Client: A phenylalanine on a target loop sits among several of my nanobody's aromatic side chains, in a site otherwise rich in lysines. The target is an Amphi-Trp domain-containing protein from Thermococcaceae, or possibly one domain of it.

Target: MLRMGCGKKAREEVTPEVREKVKELLSRAELVERGGKVVVFVDGKKVGKLKFMAPVDELEVESVWRGPFGTKVELSWRGRFAGSLLLREGL

Starting nanobody: QLQLVESGGGLVQAGGSLRLSCTASGSTELMGWFRQGPGKEREFVAYIFWDDGITYYADSVKGRFTISRDNAKNTLYLQMNSLKSEDTAVYYCAAFPDWIKDNDTVWGKGTRVTVSS

The predicted pose of the binder on its target:
């Protein structure tokens, strides 16, 4: 749900539930290289992009932000920012 | 600095149609429309991924509104058909400019749509 506010996103707690949900989602992901980046698809839907190809089981949740377009999940690989997912309601 | 400029708002009778436009000053990954009705919170309407055109709609507008883009003109559209009084709102263009860490949503100034009975 979009809240009133000038487009600011709010940081959310990274709970074990969130980590497990993201892990499950990534386990079904198809990673497709495009234009020097990696597009992440789950169930045929584009849900994110990575800056580079990485094993999905090695991606970790770095932070979670609720914003106007949904919940943004920032991912790291071996301590480096790897990319983001956008989880809309029901994604 | 990415900037978004909406246009196309106006007064329209219920059952009518209107097309909104939003021109972006630079590249973006995702653009969408939000609206804020009188006394209501701003709500999601639709968004489209810029590179492949995949779209998402709020349930309240499915089948009546169509989001689209013209990459050559860097312009986002919202075709609104079968308009209802509850569609009366200020419509805002918004962008998720890229997938970088800590980015923020960019907003336009809004364009007003009034649907009369």
């Amino acid at each position: 749900m979009l809240r009133m506010g000038c487009g600011k996103k709010a940081r959310e707690e990274v709970t074990p539930e969130v980590r497990e949900k993201v892990k499950e989602l990534l386990s079904r992901a198809e990673l497709v290289e495009r234009g020097g980046k990696v597009v992440v698809f789950v169930d045929g839907k584009k849900v994110g992009k990575l800056k580079f190809m990485a094993p999905v089981d090695e991606l970790e949740v770095e932070s979670v932000w609720r914003g106007p377009f949904g919940t943004k999940v920032e991912l790291s690989w071996r301590g480096r920012f790897a990319g983001s997912l956008l989880l809309r309601e029901g994604l | 600095q990415l900037q978004l400029v909406e246009s196309g708002g106006g007064l329209v009778q219920a059952g009518g149609s209107l097309r909104l436009s939003c021109t972006a000053s630079g590249s973006t990954e995702l653009m969408g429309w939000f609206r804020q009705g009188p006394g209501k919170e701003r709500e999601f309407v639709a968004y489209i991924f810029w590179d492949d055109g995949i779209t998402y709609y709020a349930d309240s507008v499915k089948g009546r509104f169509t989001i689209s883009r013209d990459n050559a003109k860097n312009t986002l559209y919202l075709q609104m058909n079968s308009l209802k009084s509850e569609d009366t709102a200020v419509y805002y263009c918004a962008a998720f400019p890229d997938w970088i860490k800590d980015n923020d949503t960019v907003w336009g100034k809004g364009t007003r749509v009034t649907v009369s009975s």

Consultant: That is target Phe69, and the site extends over strands carrying Lys46, Lys49 and Phe81. All the structures and binding changes we discuss are computational predictions, not observations. Each round makes one binder mutation in the best design so far, which we call the reference.

Client: What does I54S do? Binder Ile54 rests against target Lys46.

Consultant: It ranks about level with the starting design, which remains the reference. Serine only grazes Lys46, suggesting that the isoleucine's contact contributes little.

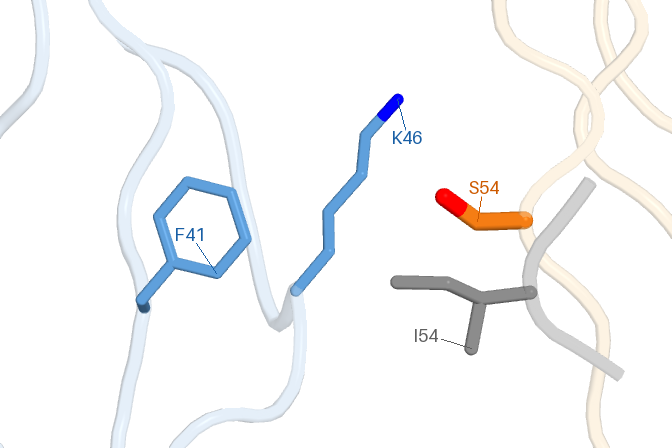
I54S is shown with the old side chain in gray, the new one in orange, and target Phe41 and Lys46 in blue. Here and below, any dashes link polar atoms that lie close in one sampled model; the text goes by what most predictions agree on, which may be fewer bonds.

Client: And N103F? Binder Asn103 has a backbone hydrogen bond to target Lys9 and also hydrogen-bonds to Lys72.

Consultant: That probably ranks lower, so asparagine stays. Phenylalanine makes neither bond and hardly reaches Lys9, while binder Trp99 loses its packing against target Ser84. The ring seems to offer little in exchange for those polar contacts.

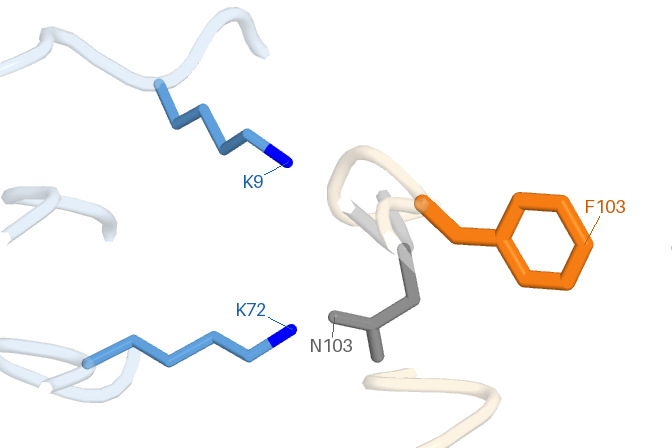
N103F is shown with target Lys9 and Lys72.

Client: Binder Tyr56 lies against target Lys45 and Arg88. How does Y56W fare?

Consultant: It comes out behind in the prediction and is dropped. Tryptophan keeps both neighbors, and binder Asn103 gains packing against target Lys9. However, binder Glu29 loses its salt bridge to target Lys49, and binder Phe96 leaves target Lys72. The bigger ring may shift the wider interface.

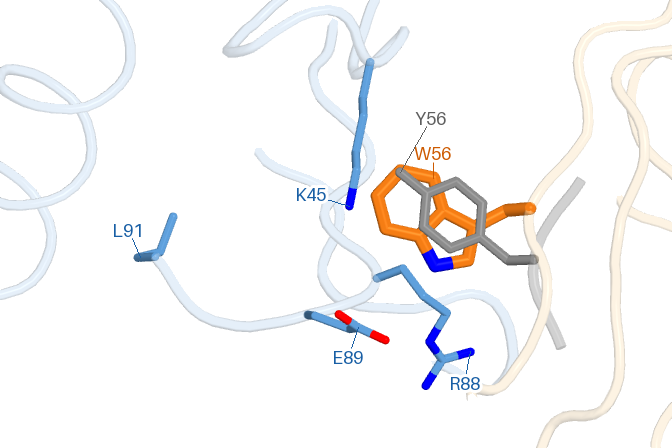
Y56W appears beside target Lys45, Arg88, Glu89 and Leu91.

Client: What about F49W? Binder Phe49 leans on target Lys46.

Consultant: The calculation favors it, and it becomes the reference. Tryptophan still meets Lys46 and also reaches target Gly48 and Lys49. Its broader ring likely covers more of the strand, where glycine leaves the backbone accessible and lysines offer nonpolar stems.

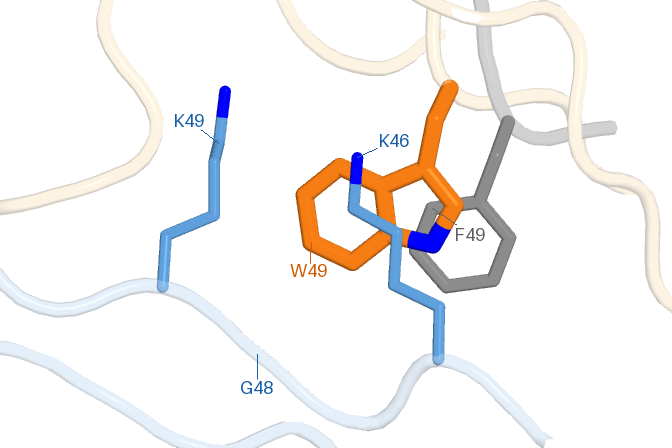
F49W is drawn with target Lys46, Gly48 and Lys49.

Client: Binder Asp104 only brushes target Lys8 and Lys9. What happens with D104K?

Consultant: The ranking hardly moves, and the reference stands. The new lysine just skims target Gly7 and Lys9, so the position is probably too loosely engaged for charge reversal to matter.

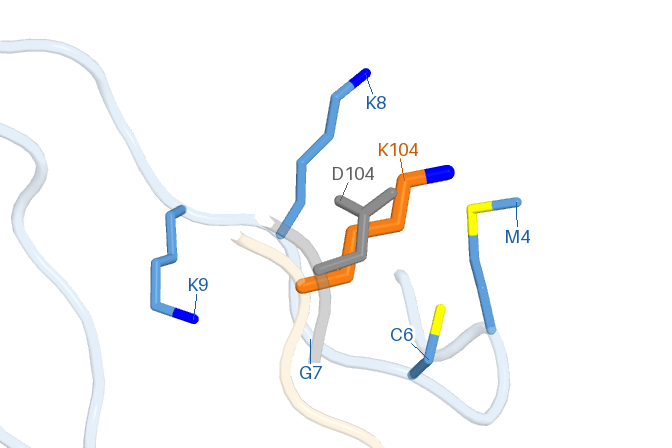
D104K is shown near target Gly7, Lys8 and Lys9.

Client: And T105V, where binder Thr105 contacts target Pro68 and Phe69?

Consultant: The two come out about even, so threonine stays. Valine has a similar shape and touches the same residues, which suggests the hydroxyl is dispensable.

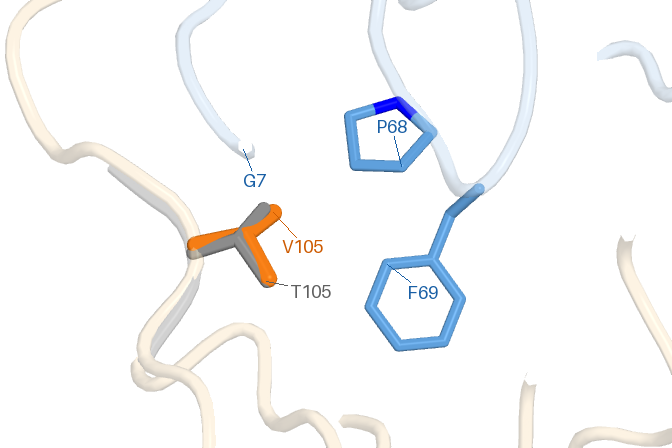
T105V appears with target Gly7, Pro68 and Phe69.

Client: In the current reference, binder Asp52 lies against target Lys46 and forms a salt bridge with it. How does D52L compare?

Consultant: It is disfavored by the calculation, and we keep aspartate. Leucine makes only glancing contact with target Arg34, Phe41 and Lys46. Binder Trp49 also loses target Gly48, and binder Ile54 loses Phe41. Removing a negative charge from this basic patch is the likely cost.

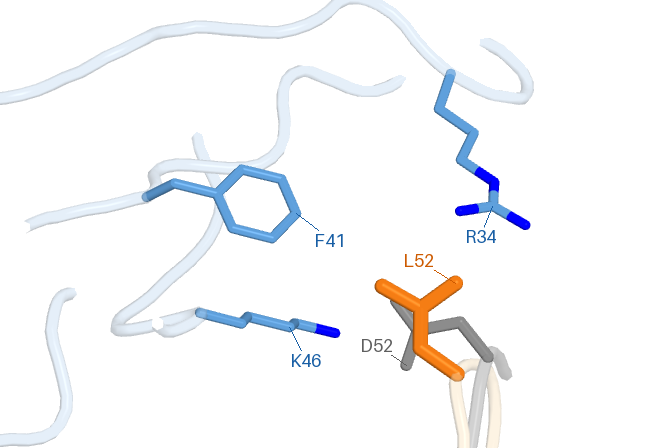
D52L is drawn with target Arg34, Phe41 and Lys46.

Client: Binder Leu30 sits against target Phe69. What does L30N give?

Consultant: A design that ranks lower and is set aside. Asparagine loses the ring and scarcely reaches target Leu86, although binder Trp49 picks up target Val47. A polar amide probably suits these hydrophobic surroundings poorly.

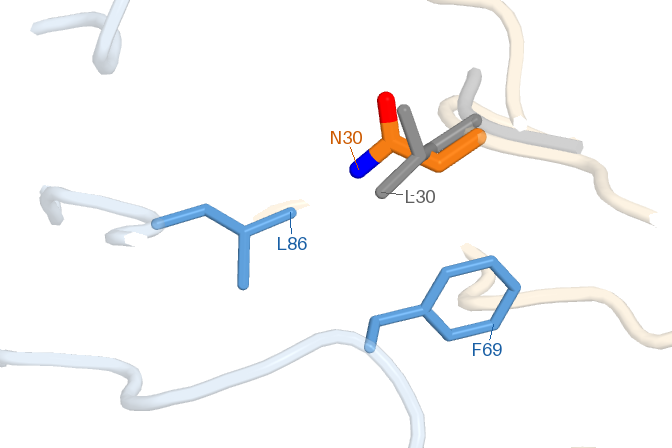
L30N is shown beside target Phe69 and Leu86.

Client: Binder Phe96 also contacts target Phe69. What about F96P?

Consultant: It ranks much the same, leaving the reference unchanged. Proline still meets Phe69, though binder Thr105 loses that ring and binder Trp49 loses target Gly48. An aromatic side chain apparently isn't essential here.

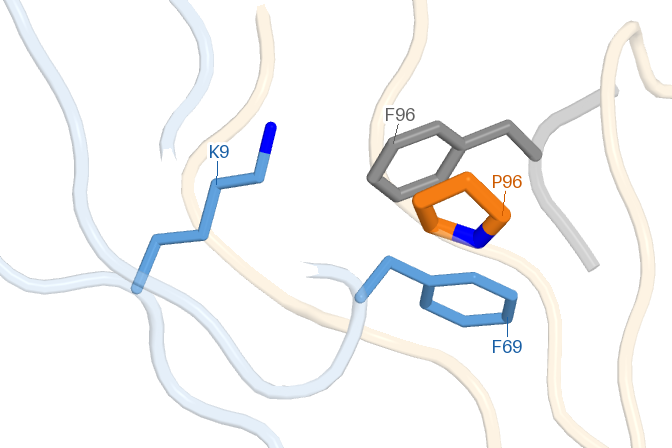
F96P appears with target Lys9 and Phe69.

Client: And I100F? Binder Ile100 currently touches target Lys51 and Phe81.

Consultant: This one comes out ahead in the prediction, so the reference now carries F49W and I100F. Phenylalanine retains both contacts and adds target Lys37, Lys49, Leu50 and Gly83. Next door, binder Trp99 gains hydrogen bonds to the backbone of target Lys49 and Ser84. The ring plausibly fills a surface of nonpolar residues and lysine stems that isoleucine only partly covers.

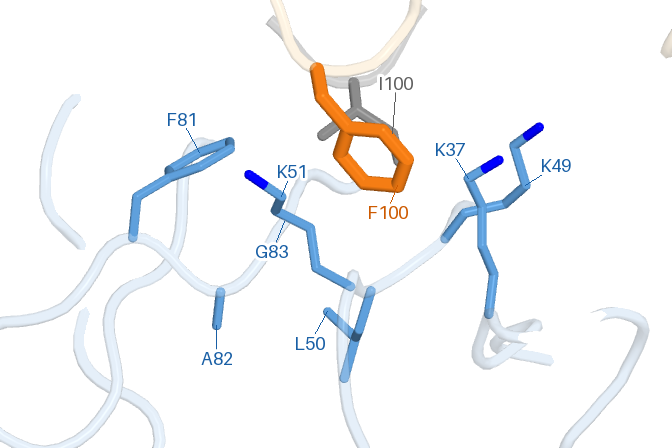
I100F is drawn among target Lys37, Lys49, Leu50, Lys51, Phe81 and Gly83.

Client: Binder Ala94 lies against target Phe69. How does A94W rank?

Consultant: Lower, so alanine stays. Tryptophan touches Phe69, but binder Leu30 and Tyr47 both lose it, and binder Trp99 loses its hydrogen bond to the target Lys49 backbone. New contacts from binder Phe96 to target Leu86 and binder Asn103 to target Lys9 evidently don't compensate. The added bulk may crowd other side chains away from Phe69.

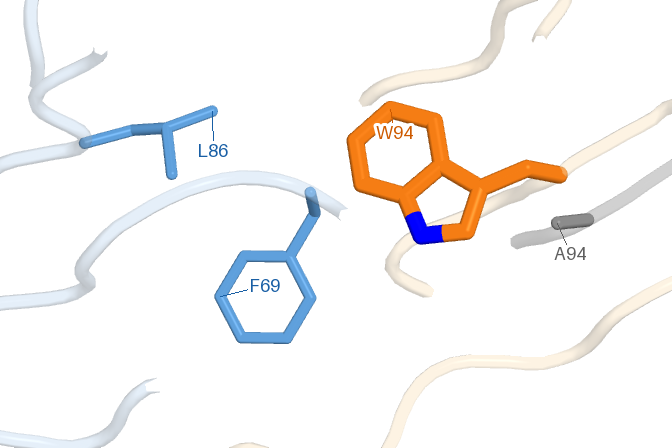
A94W is shown with target Phe69 and Leu86.

Client: What about W99M? Binder Trp99 contacts target Gly48, Lys49, Lys72, Ser84, Leu85 and Leu86. It hydrogen-bonds to the backbone of Lys49 and Ser84, and through its own backbone to Lys72.

Consultant: Methionine is favored by the calculation and joins the reference. It lies along target Ser84, Leu85 and Leu86, with backbone hydrogen bonds to Lys72 and Ser84. Binder Leu30 trades target Phe69 for Leu86, binder Phe96 also gains Leu86, and binder Lys101 adds a backbone bond to Lys72. Meanwhile, binder Tyr47 loses Leu86 and binder Trp49 loses Gly48. A flexible side chain may let the loop settle better, but these mixed changes don't establish the reason.

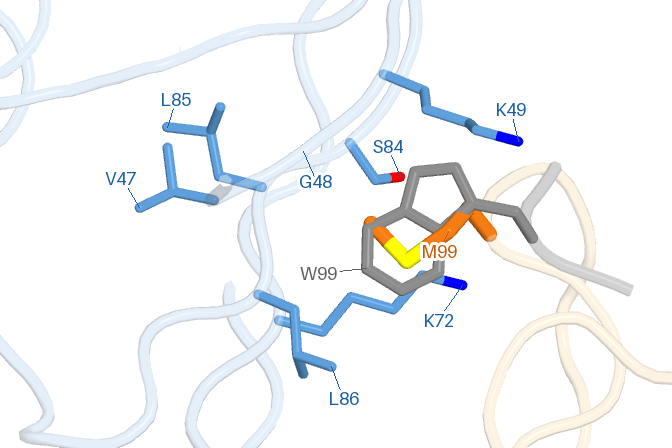
W99M appears with target Gly48, Lys49, Lys72, Ser84, Leu85 and Leu86.

Client: Binder Ala95 has only marginal contact with target Phe69. What does A95S do?

Consultant: The calculation has no real preference, and we keep alanine. Serine's contact is just as faint, so its hydroxyl probably adds nothing to the interface.

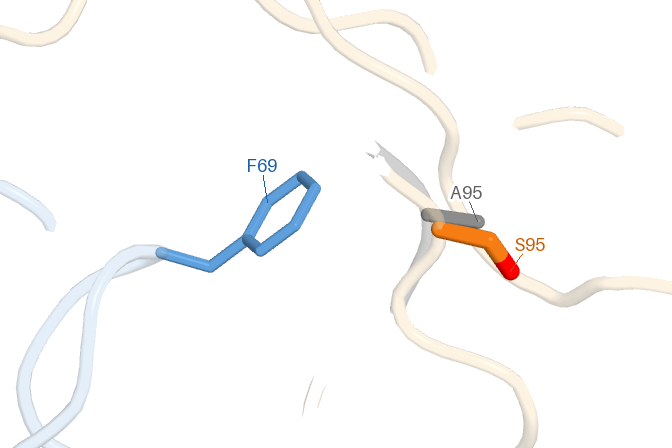
A95S is drawn with target Phe69.

Client: And F100N? Binder Phe100 touches target Lys37, Lys49, Leu50, Lys51, Phe81 and Gly83.

Consultant: Asparagine comes out behind in the prediction, so phenylalanine remains. Of those contacts, only Phe81 survives. Binder Phe96 also loses target Leu86, while binder Trp49 gains target Val47. Together with the isoleucine comparison, this suggests that the patch rewards a large ring's coverage.

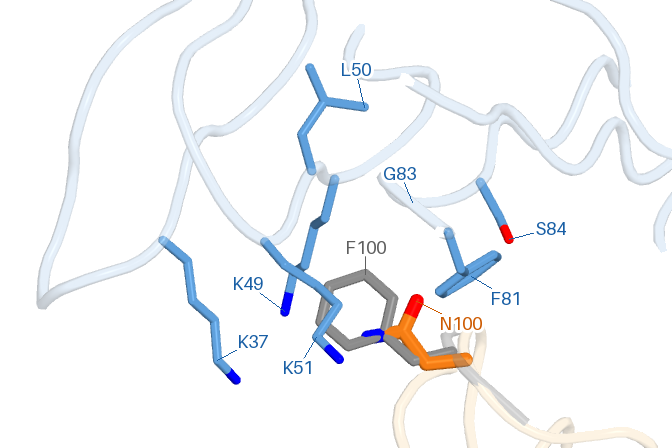
F100N is shown among target Lys37, Lys49, Leu50, Lys51, Phe81 and Gly83.

Client: Binder Asp102 forms a salt bridge with target Lys9. How does D102T compare?

Consultant: It ranks about equal and isn't carried forward. Threonine gives up the bridge and rests against target Trp65. The exchange may balance out, or neither contact may matter much.

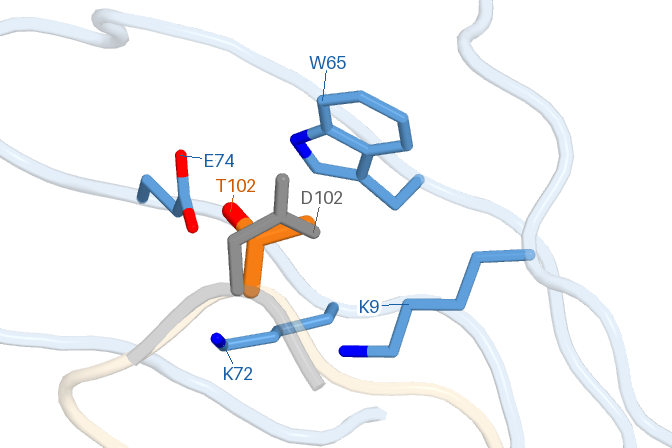
D102T appears with target Lys9, Trp65, Lys72 and Glu74.

Client: What happens with M31L? Binder Met31 just grazes target Phe69.

Consultant: This round is roughly a tie, and methionine stays. Leucine also only brushes the ring, so the position seems peripheral.

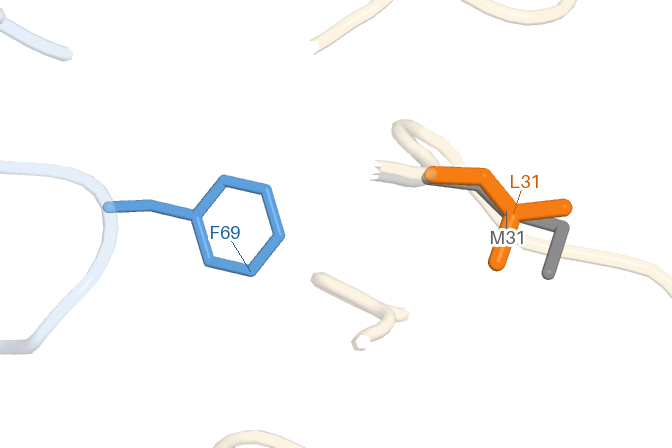
M31L is drawn beside target Phe69.

Client: Which design is best overall?

Consultant: The one carrying F49W, W99M and I100F. It ranks far higher than the start, and its interface is predicted with confidence.

Final nanobody: QLQLVESGGGLVQAGGSLRLSCTASGSTELMGWFRQGPGKEREFVAYIWWDDGITYYADSVKGRFTISRDNAKNTLYLQMNSLKSEDTAVYYCAAFPDMFKDNDTVWGKGTRVTVSS

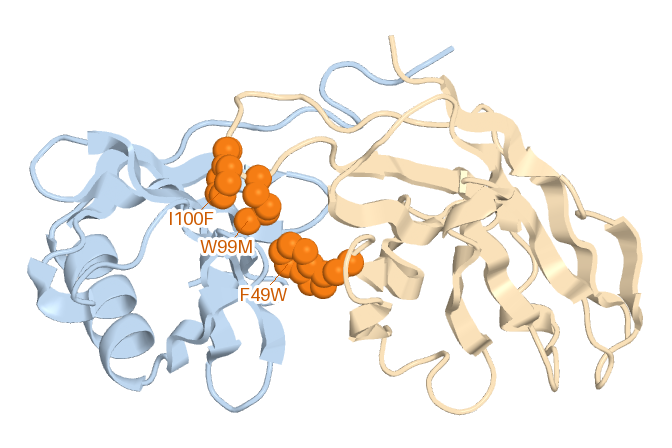
The final complex has the target in pale blue and the binder in pale orange, with the side chains from F49W, W99M and I100F as orange spheres.

Client: So what does this target want from a binder?

Consultant: Along the target's strands, the predictions favor broad rings at two binder positions: tryptophan at 49 against target Lys46, and phenylalanine at 100 over the patch around target Leu50 and Phe81. At binder position 99 they prefer methionine to tryptophan, running along target Ser84 to Leu86.

The basic patch appears to want acidic partners. Binder Glu29, Asp51 and Asp52 form salt bridges among target Arg34, Lys46 and Lys49, although only Asp52 has a mutation supporting its importance. The target's Pro68 and Phe69 loop is surrounded by binder Phe34, Tyr47, Ala94, Phe96, Thr105 and Trp107, with hydrophobic binder Leu30 nearby on target Leu86.

The calculation disfavors tryptophan at binder positions 56 and 94, asparagine at 30 and 100, leucine at 52, and probably phenylalanine at 103. The mutations at 31, 54, 95, 96, 102, 104 and 105 make little difference. Extra bulk seems favored where it reaches more target surface without displacing its neighbors.